Substitutions in a nanobody against a YbaB/EbfC family protein

The target is the YbaB/EbfC family nucleoid-associated protein from Aestuariivivens sediminis.

Target sequence: MFGDMMSMMGKLKETQKKVEETKRCLDTISINALSDDGNIKITITANRIIKDIDINDSLLQDKVQLEKDLIFTLNKAIEQATKVNETELAAVAKEGLPNIPGLDMFK

Starting nanobody, numbered sequentially along the chain: DVQLQASGGGSVQAGGSLRLSCVASQNISNLSAMGWYRQVPGSQRERVALIMGGFILYAGSVEGRFTISRDNAKNSIYLQMNNLKPEDSAVYYCRAYFNDYYWGQGTQVTVSS

In silico complex, binder last:
Amino acid sequence: MFGDMMSMMGKLKETQKKVEETKRCLDTISINALSDDGNIKITITANRIIKDIDINDSLLQDKVQLEKDLIFTLNKAIEQATKVNETELAAVAKEGLPNIPGLDMFK
Amino acid sequence: DVQLQASGGGSVQAGGSLRLSCVASQNISNLSAMGWYRQVPGSQRERVALIMGGFILYAGSVEGRFTISRDNAKNSIYLQMNNLKPEDSAVYYCRAYFNDYYWGQGTQVTVSS
């Protein structure tokens, strides 16, 4: 029993290390989100840090439309970054988890 | 739509090797994440290998035996599987993120004792 607990603690520590490595890699992953007409491009990391916003000059003529398209495109960028972030962090965490009754470790 | 085509499965004896290939219908040079998963009937798919940016991660059960790689010119990722064990028997799938996650069709790997 004590040996089993120490073995599980070792696997958890190794998993924590892989999680931290994955988090650092997510900072280097750039995701581009486009508005529907392509006039706004947002570049965001997979840790949800915005790196760049590129707005076509044609939108500068219509503040209301610009604001609407920017909100939509920003939320799209956050959603796409979140999907990558959560998918890859969940996968690495599940790889390191011990077999726990009632937990599906292959999700 | 993005298509991923996995191939290279087959039957081998324990200790043998196989190389899986996954060809994408779109350019993979700037992909955020690519990986290999496997599934035993009645279980969920498990990730065995990941390439994400410049990082490569393996599941502990395959580390040291499996090698993931990519060839951007052929729009392909590979899984070299060495020292195969009966517990490696599964349907293998590639997965990649383009603008969403996509799955390839599976390729069966069977390792006999």

All structures and effects on binding described here are computer predictions, not measurements.

Problem: The starting nanobody is the first template. Its Y101, in CDR3, packs against target K83, V84 and T87 and hydrogen-bonds to E88. What does Y101W do?

Solution: Predicted affinity falls sharply, and the variant has no reliable binding pose. Tryptophan is aromatic too, but it is larger and lacks the hydroxyl, so it probably cannot reproduce tyrosine's fit and hydrogen bond on this helix.

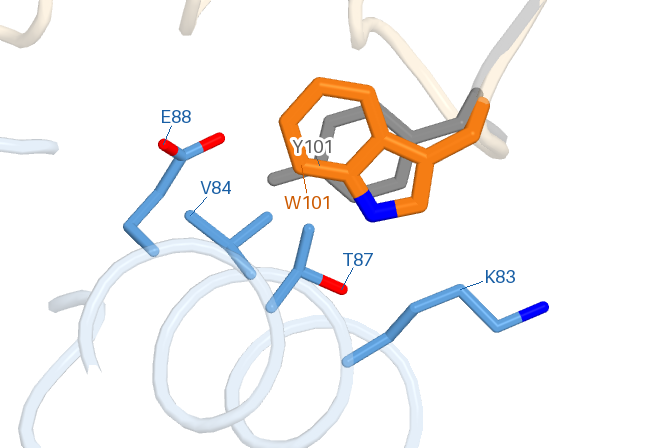
Y101W beside target K83, V84, T87 and E88, with the old side chain gray, the new one orange and target residues blue. The close-ups each come from a single predicted structure, whose polar contacts are dashed; only those that persist from model to model count as bonds in the text.

Problem: Binder S32, in CDR1, only grazes target I29, S30 and I31. How does S32K fare?

Solution: The result is a large fall in predicted affinity, with no dependable placement on the target. A long, charged lysine may be hard to accommodate beside this partly hydrophobic stretch.

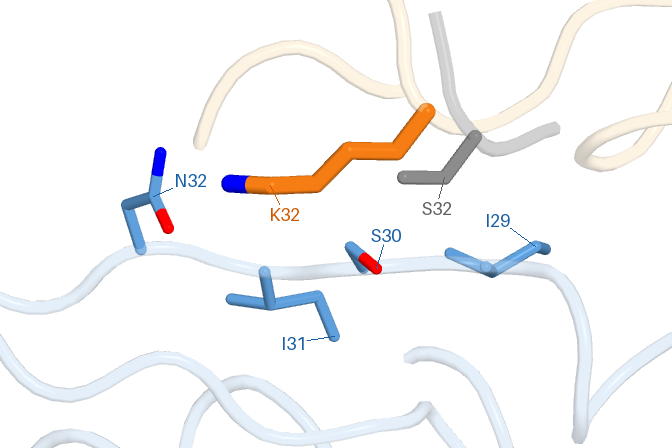
S32K with target I29, S30, I31 and N32.

Problem: In CDR2, binder F55 rests against target C25. What follows from F55L?

Solution: Predicted affinity rises, and this variant becomes the template. L55 keeps the C25 contact and also packs against target E21 and T22, while binder R95 gains a salt bridge to target E88. Leucine's smaller, branched side chain seems to settle along the helix better than a flat ring.

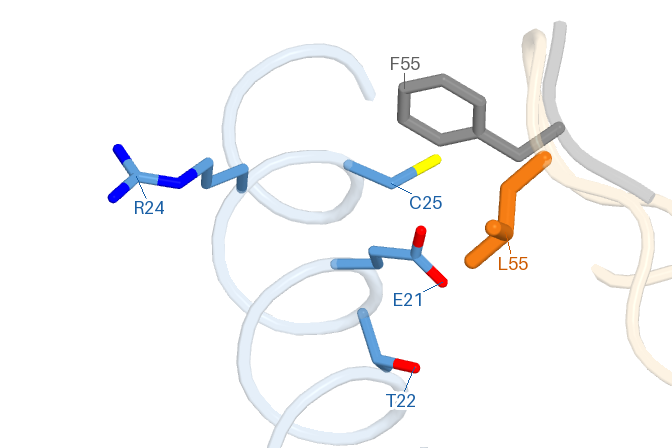
F55L with target E21, T22, R24 and C25.

Problem: Binder A33, in CDR1, makes only glancing contact with target E88. What is the effect of A33S?

Solution: Predicted affinity falls, so alanine stays. Serine does form a hydrogen bond to E88, but that bond may not repay the cost of taking a hydroxyl out of water. An added contact need not mean a better interface.

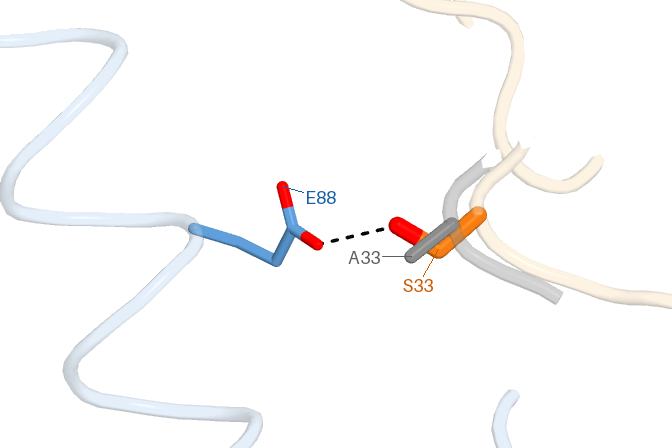
A33S with target E88.

Problem: Binder G53, in CDR2, lies just within reach of target C25 and I29. What happens with G53Y?

Solution: Predicted affinity drops steeply, and the model cannot place the nanobody with confidence. The ring may have no room here, or the loop may need a backbone shape that glycine adopts most easily.

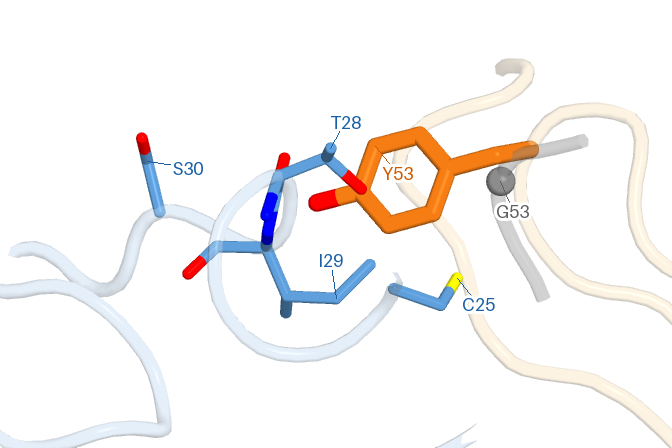
G53Y with target C25, T28, I29 and S30.

Problem: Methionine is slimmer and more flexible than tyrosine. How does G53M compare with the template, whose glycine skims target C25 and I29?

Solution: This variant also falls far below the template in predicted affinity and lacks a reliable pose. Since both rigid and flexible side chains do poorly, glycine's small size or backbone freedom probably matters.

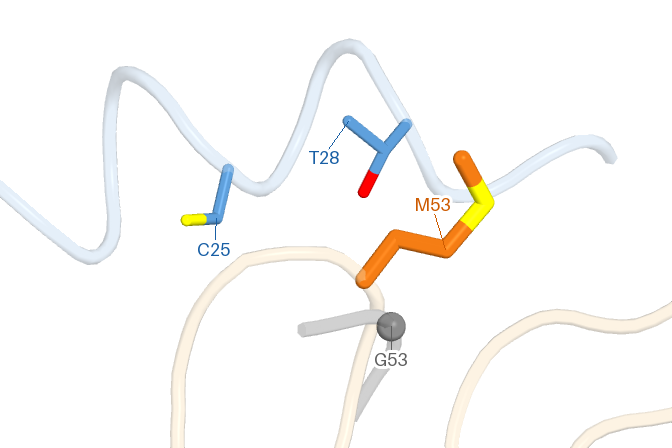
G53M with target C25 and T28.

Problem: Binder Y97, in CDR3, packs against target V84. What does Y97K do?

Solution: A large loss of predicted affinity follows, and no convincing complex emerges. Lysine likely covers the hydrophobic valine less well than an aromatic ring, and it brings a charge to a nonpolar contact.

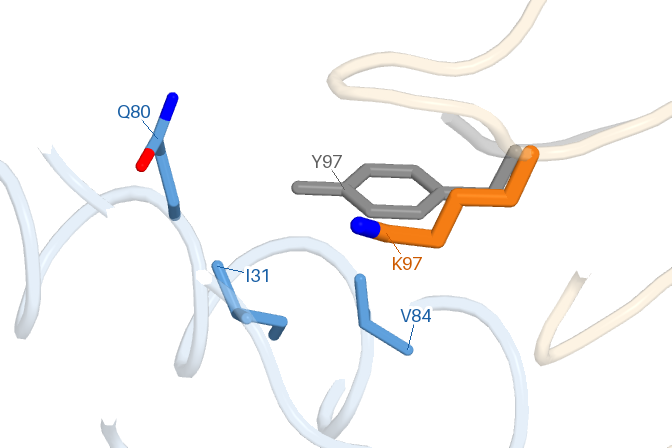
Y97K with target I31, Q80 and V84.

Problem: In the current template, binder Y101 lies against target V84 and T87 and hydrogen-bonds to E88. How does Y101V fare?

Solution: Predicted affinity falls a long way, leaving the pose uncertain. Valine is short, and its side chain cannot form a hydrogen bond. Taken with the tryptophan variant, this suggests that the site needs tyrosine's particular shape and hydroxyl.

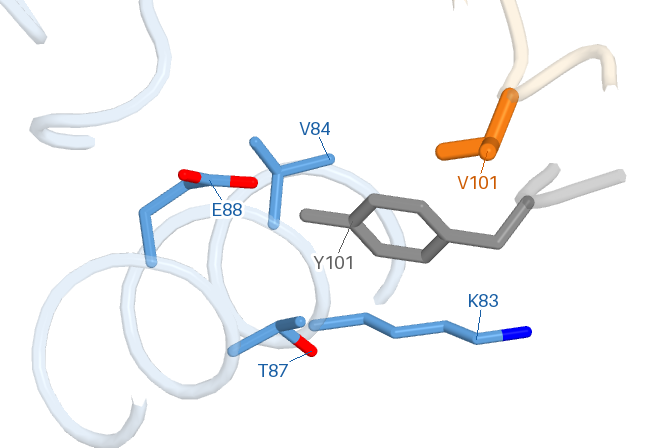
Y101V with target K83, V84, T87 and E88.

Problem: Binder L55 contacts target E21, T22 and C25. What comes of shortening it with L55V?

Solution: The variant is far weaker in predicted affinity and has no trustworthy pose. Valine branches right next to the backbone and probably cannot reach across the patch that leucine covers.

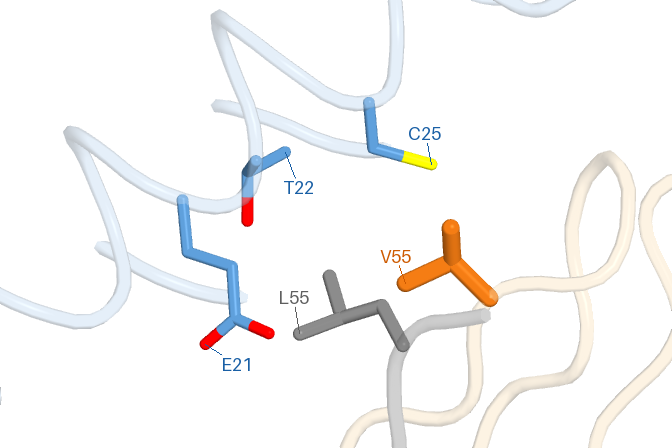
L55V with target E21, T22 and C25.

Problem: Binder L57, in CDR2, packs against target K18 and V92. What is the effect of L57F?

Solution: Predicted affinity falls heavily, and the model finds no secure binding arrangement. A broad, rigid ring may be too bulky for the space between these target residues.

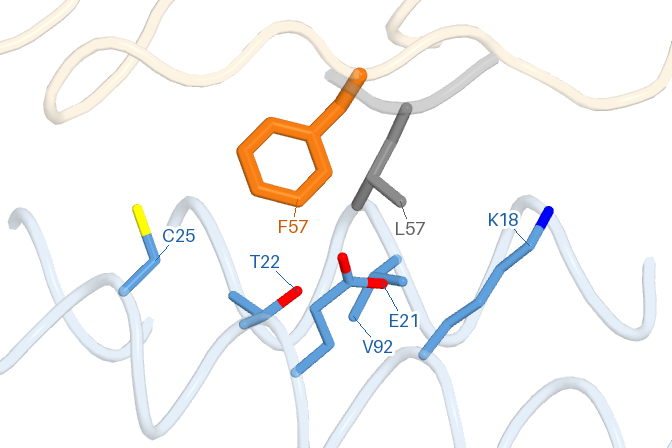
L57F with target K18, E21, T22, C25 and V92.

Problem: Binder R95, in CDR3, forms a salt bridge with target E88. What happens with R95I?

Solution: There is a steep fall in predicted affinity, with no well-defined pose. Isoleucine cannot pair with the glutamate, so the lost salt bridge is a likely cause, although the loop's shape could also change.

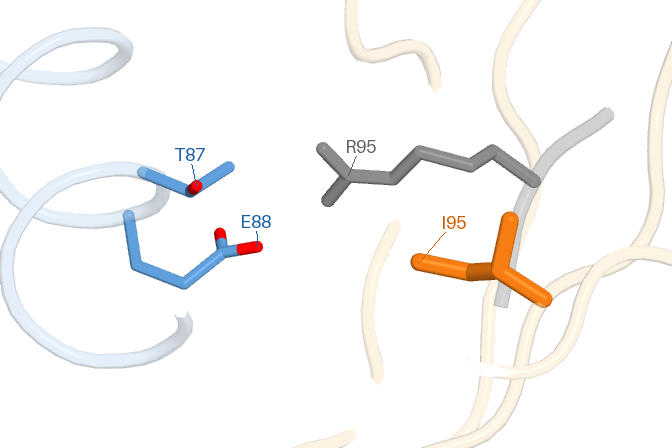
R95I with target T87 and E88.

Problem: Threonine is small and uncharged. What does Y97T do in place of the binder tyrosine that covers target V84?

Solution: Predicted affinity again falls sharply, and the nanobody's position is unresolved. Threonine adds no charge, so the simplest explanation for both substitutions at position 97 is the loss of the ring's broad packing surface.

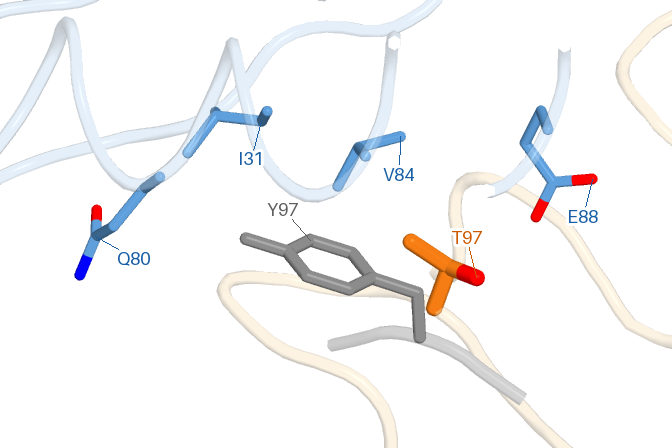
Y97T with target I31, Q80, V84 and E88.

Problem: Binder L57 makes nonpolar contacts with target K18 and V92. How does the polar substitution L57Q fare?

Solution: The variant rises above the template in predicted affinity and replaces it, carrying both F55L and L57Q. Q57 trades leucine's packing for hydrogen bonds to target T22 and the backbone of K18. A slender side chain with an amide tip appears to suit this polar patch better than leucine or phenylalanine.

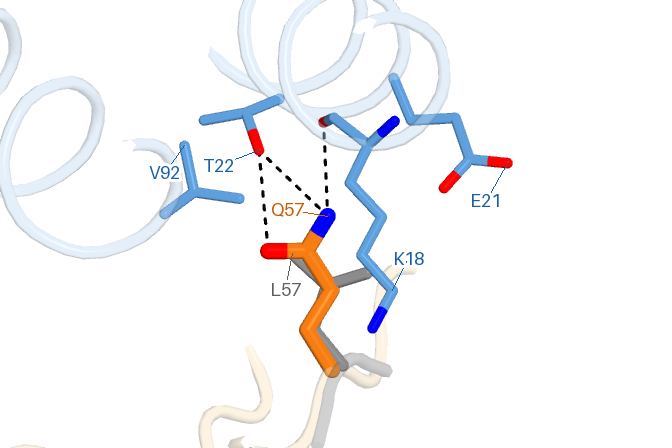
L57Q with target K18, E21, T22 and V92.

Problem: Binder F98 lies in CDR3 and has no consistent contact with the target. What follows from F98L?

Solution: Predicted affinity is essentially unchanged, and the template keeps F98. Leucine makes no lasting contact either, which probably explains why the exchange matters so little.

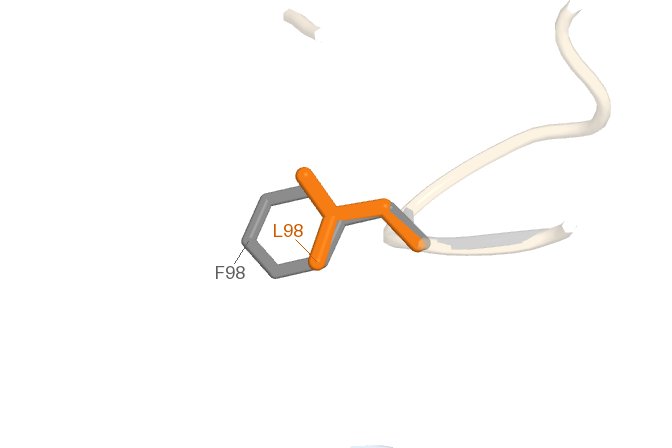
F98L, with no target residue near enough to be drawn.

Problem: In the current template, binder A33 packs against target E88. What does A33I do?

Solution: Predicted affinity holds about level, so the substitution is not carried forward. I33 touches target I29 as well as E88, and binder Q57 gains a hydrogen bond to target E21, but binder M52 loses its contact with E88. These changes may cancel out. Given the serine variant, position 33 seems to tolerate nonpolar bulk better than a hydroxyl.

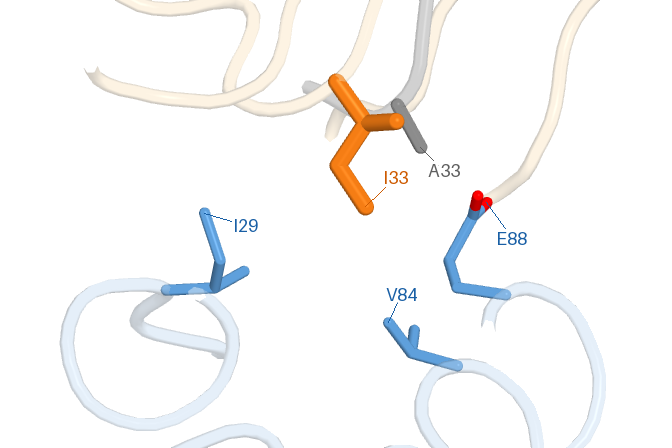
A33I with target I29, V84 and E88.

Problem: Binder L55 still sits against target E21, T22 and C25. What is the effect of L55G?

Solution: Predicted affinity falls substantially. G55 merely brushes C25, and the losses spread: binder S32 no longer packs against target I29, and binder R47 loses its salt bridge to target E88 and its contact with A91. Leucine therefore seems to help seat the whole nanobody.

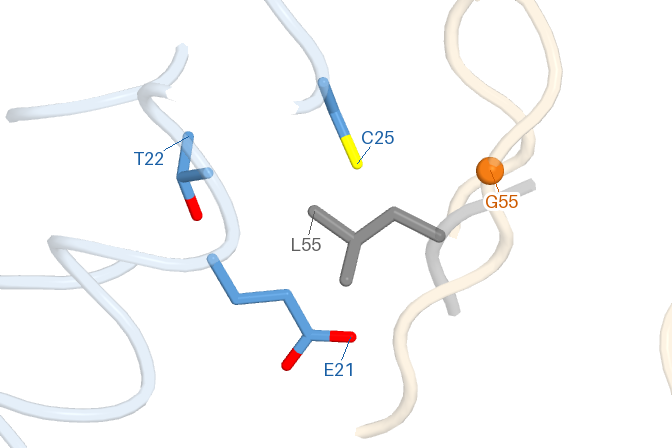
L55G with target E21, T22 and C25.

The best design overall is the template carrying F55L and L57Q. Its predicted affinity is far above that of the starting nanobody, and its modelled interface is moderately confident.

Final sequence: DVQLQASGGGSVQAGGSLRLSCVASQNISNLSAMGWYRQVPGSQRERVALIMGGLIQYAGSVEGRFTISRDNAKNSIYLQMNNLKPEDSAVYYCRAYFNDYYWGQGTQVTVSS

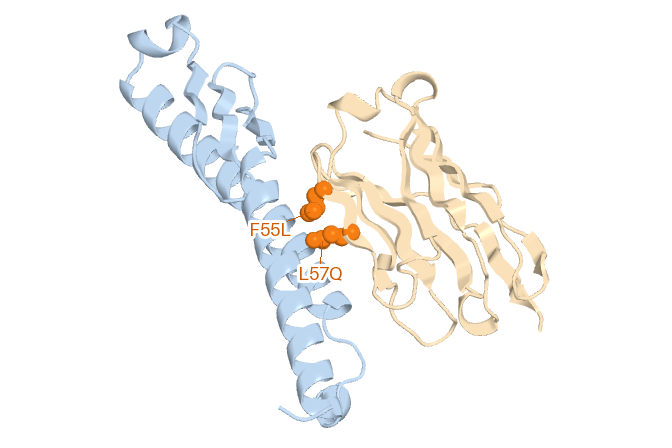
The whole final complex, with the target pale blue, the binder pale orange and the substituted side chains as orange spheres.

Against this target, the predictions favor a binder that engages two mostly helical patches. CDR2 covers the first, from target K18 to I29. Binder position 55 does best with leucine, which spans E21, T22 and C25; phenylalanine is less suitable, and valine and glycine appear too small. Position 57 favors glutamine, with hydrogen bonds to T22 and the K18 backbone, over leucine and especially phenylalanine. Position 53 is best left as glycine.

On the second patch, from target K83 to E95, the predictions favor binder Y97 against V84, Y101 along K83, V84 and T87, and R95 paired with E88. Target E88 is a hub, also taking a hydrogen bond from Y101 and a salt bridge from binder R47. Other modelled contacts, not tested by substitution, include binder M52 on target C25, L26, I29 and E88, and salt bridges from binder R47 to target E95, binder E63 to target K18, and binder D100 to target K83.

The predictions argue against replacing either of those tyrosines, removing the arginine at 95, or putting lysine at 32 or serine at 33. Isoleucine at 33 and leucine at 98 are tolerated but bring no clear gain.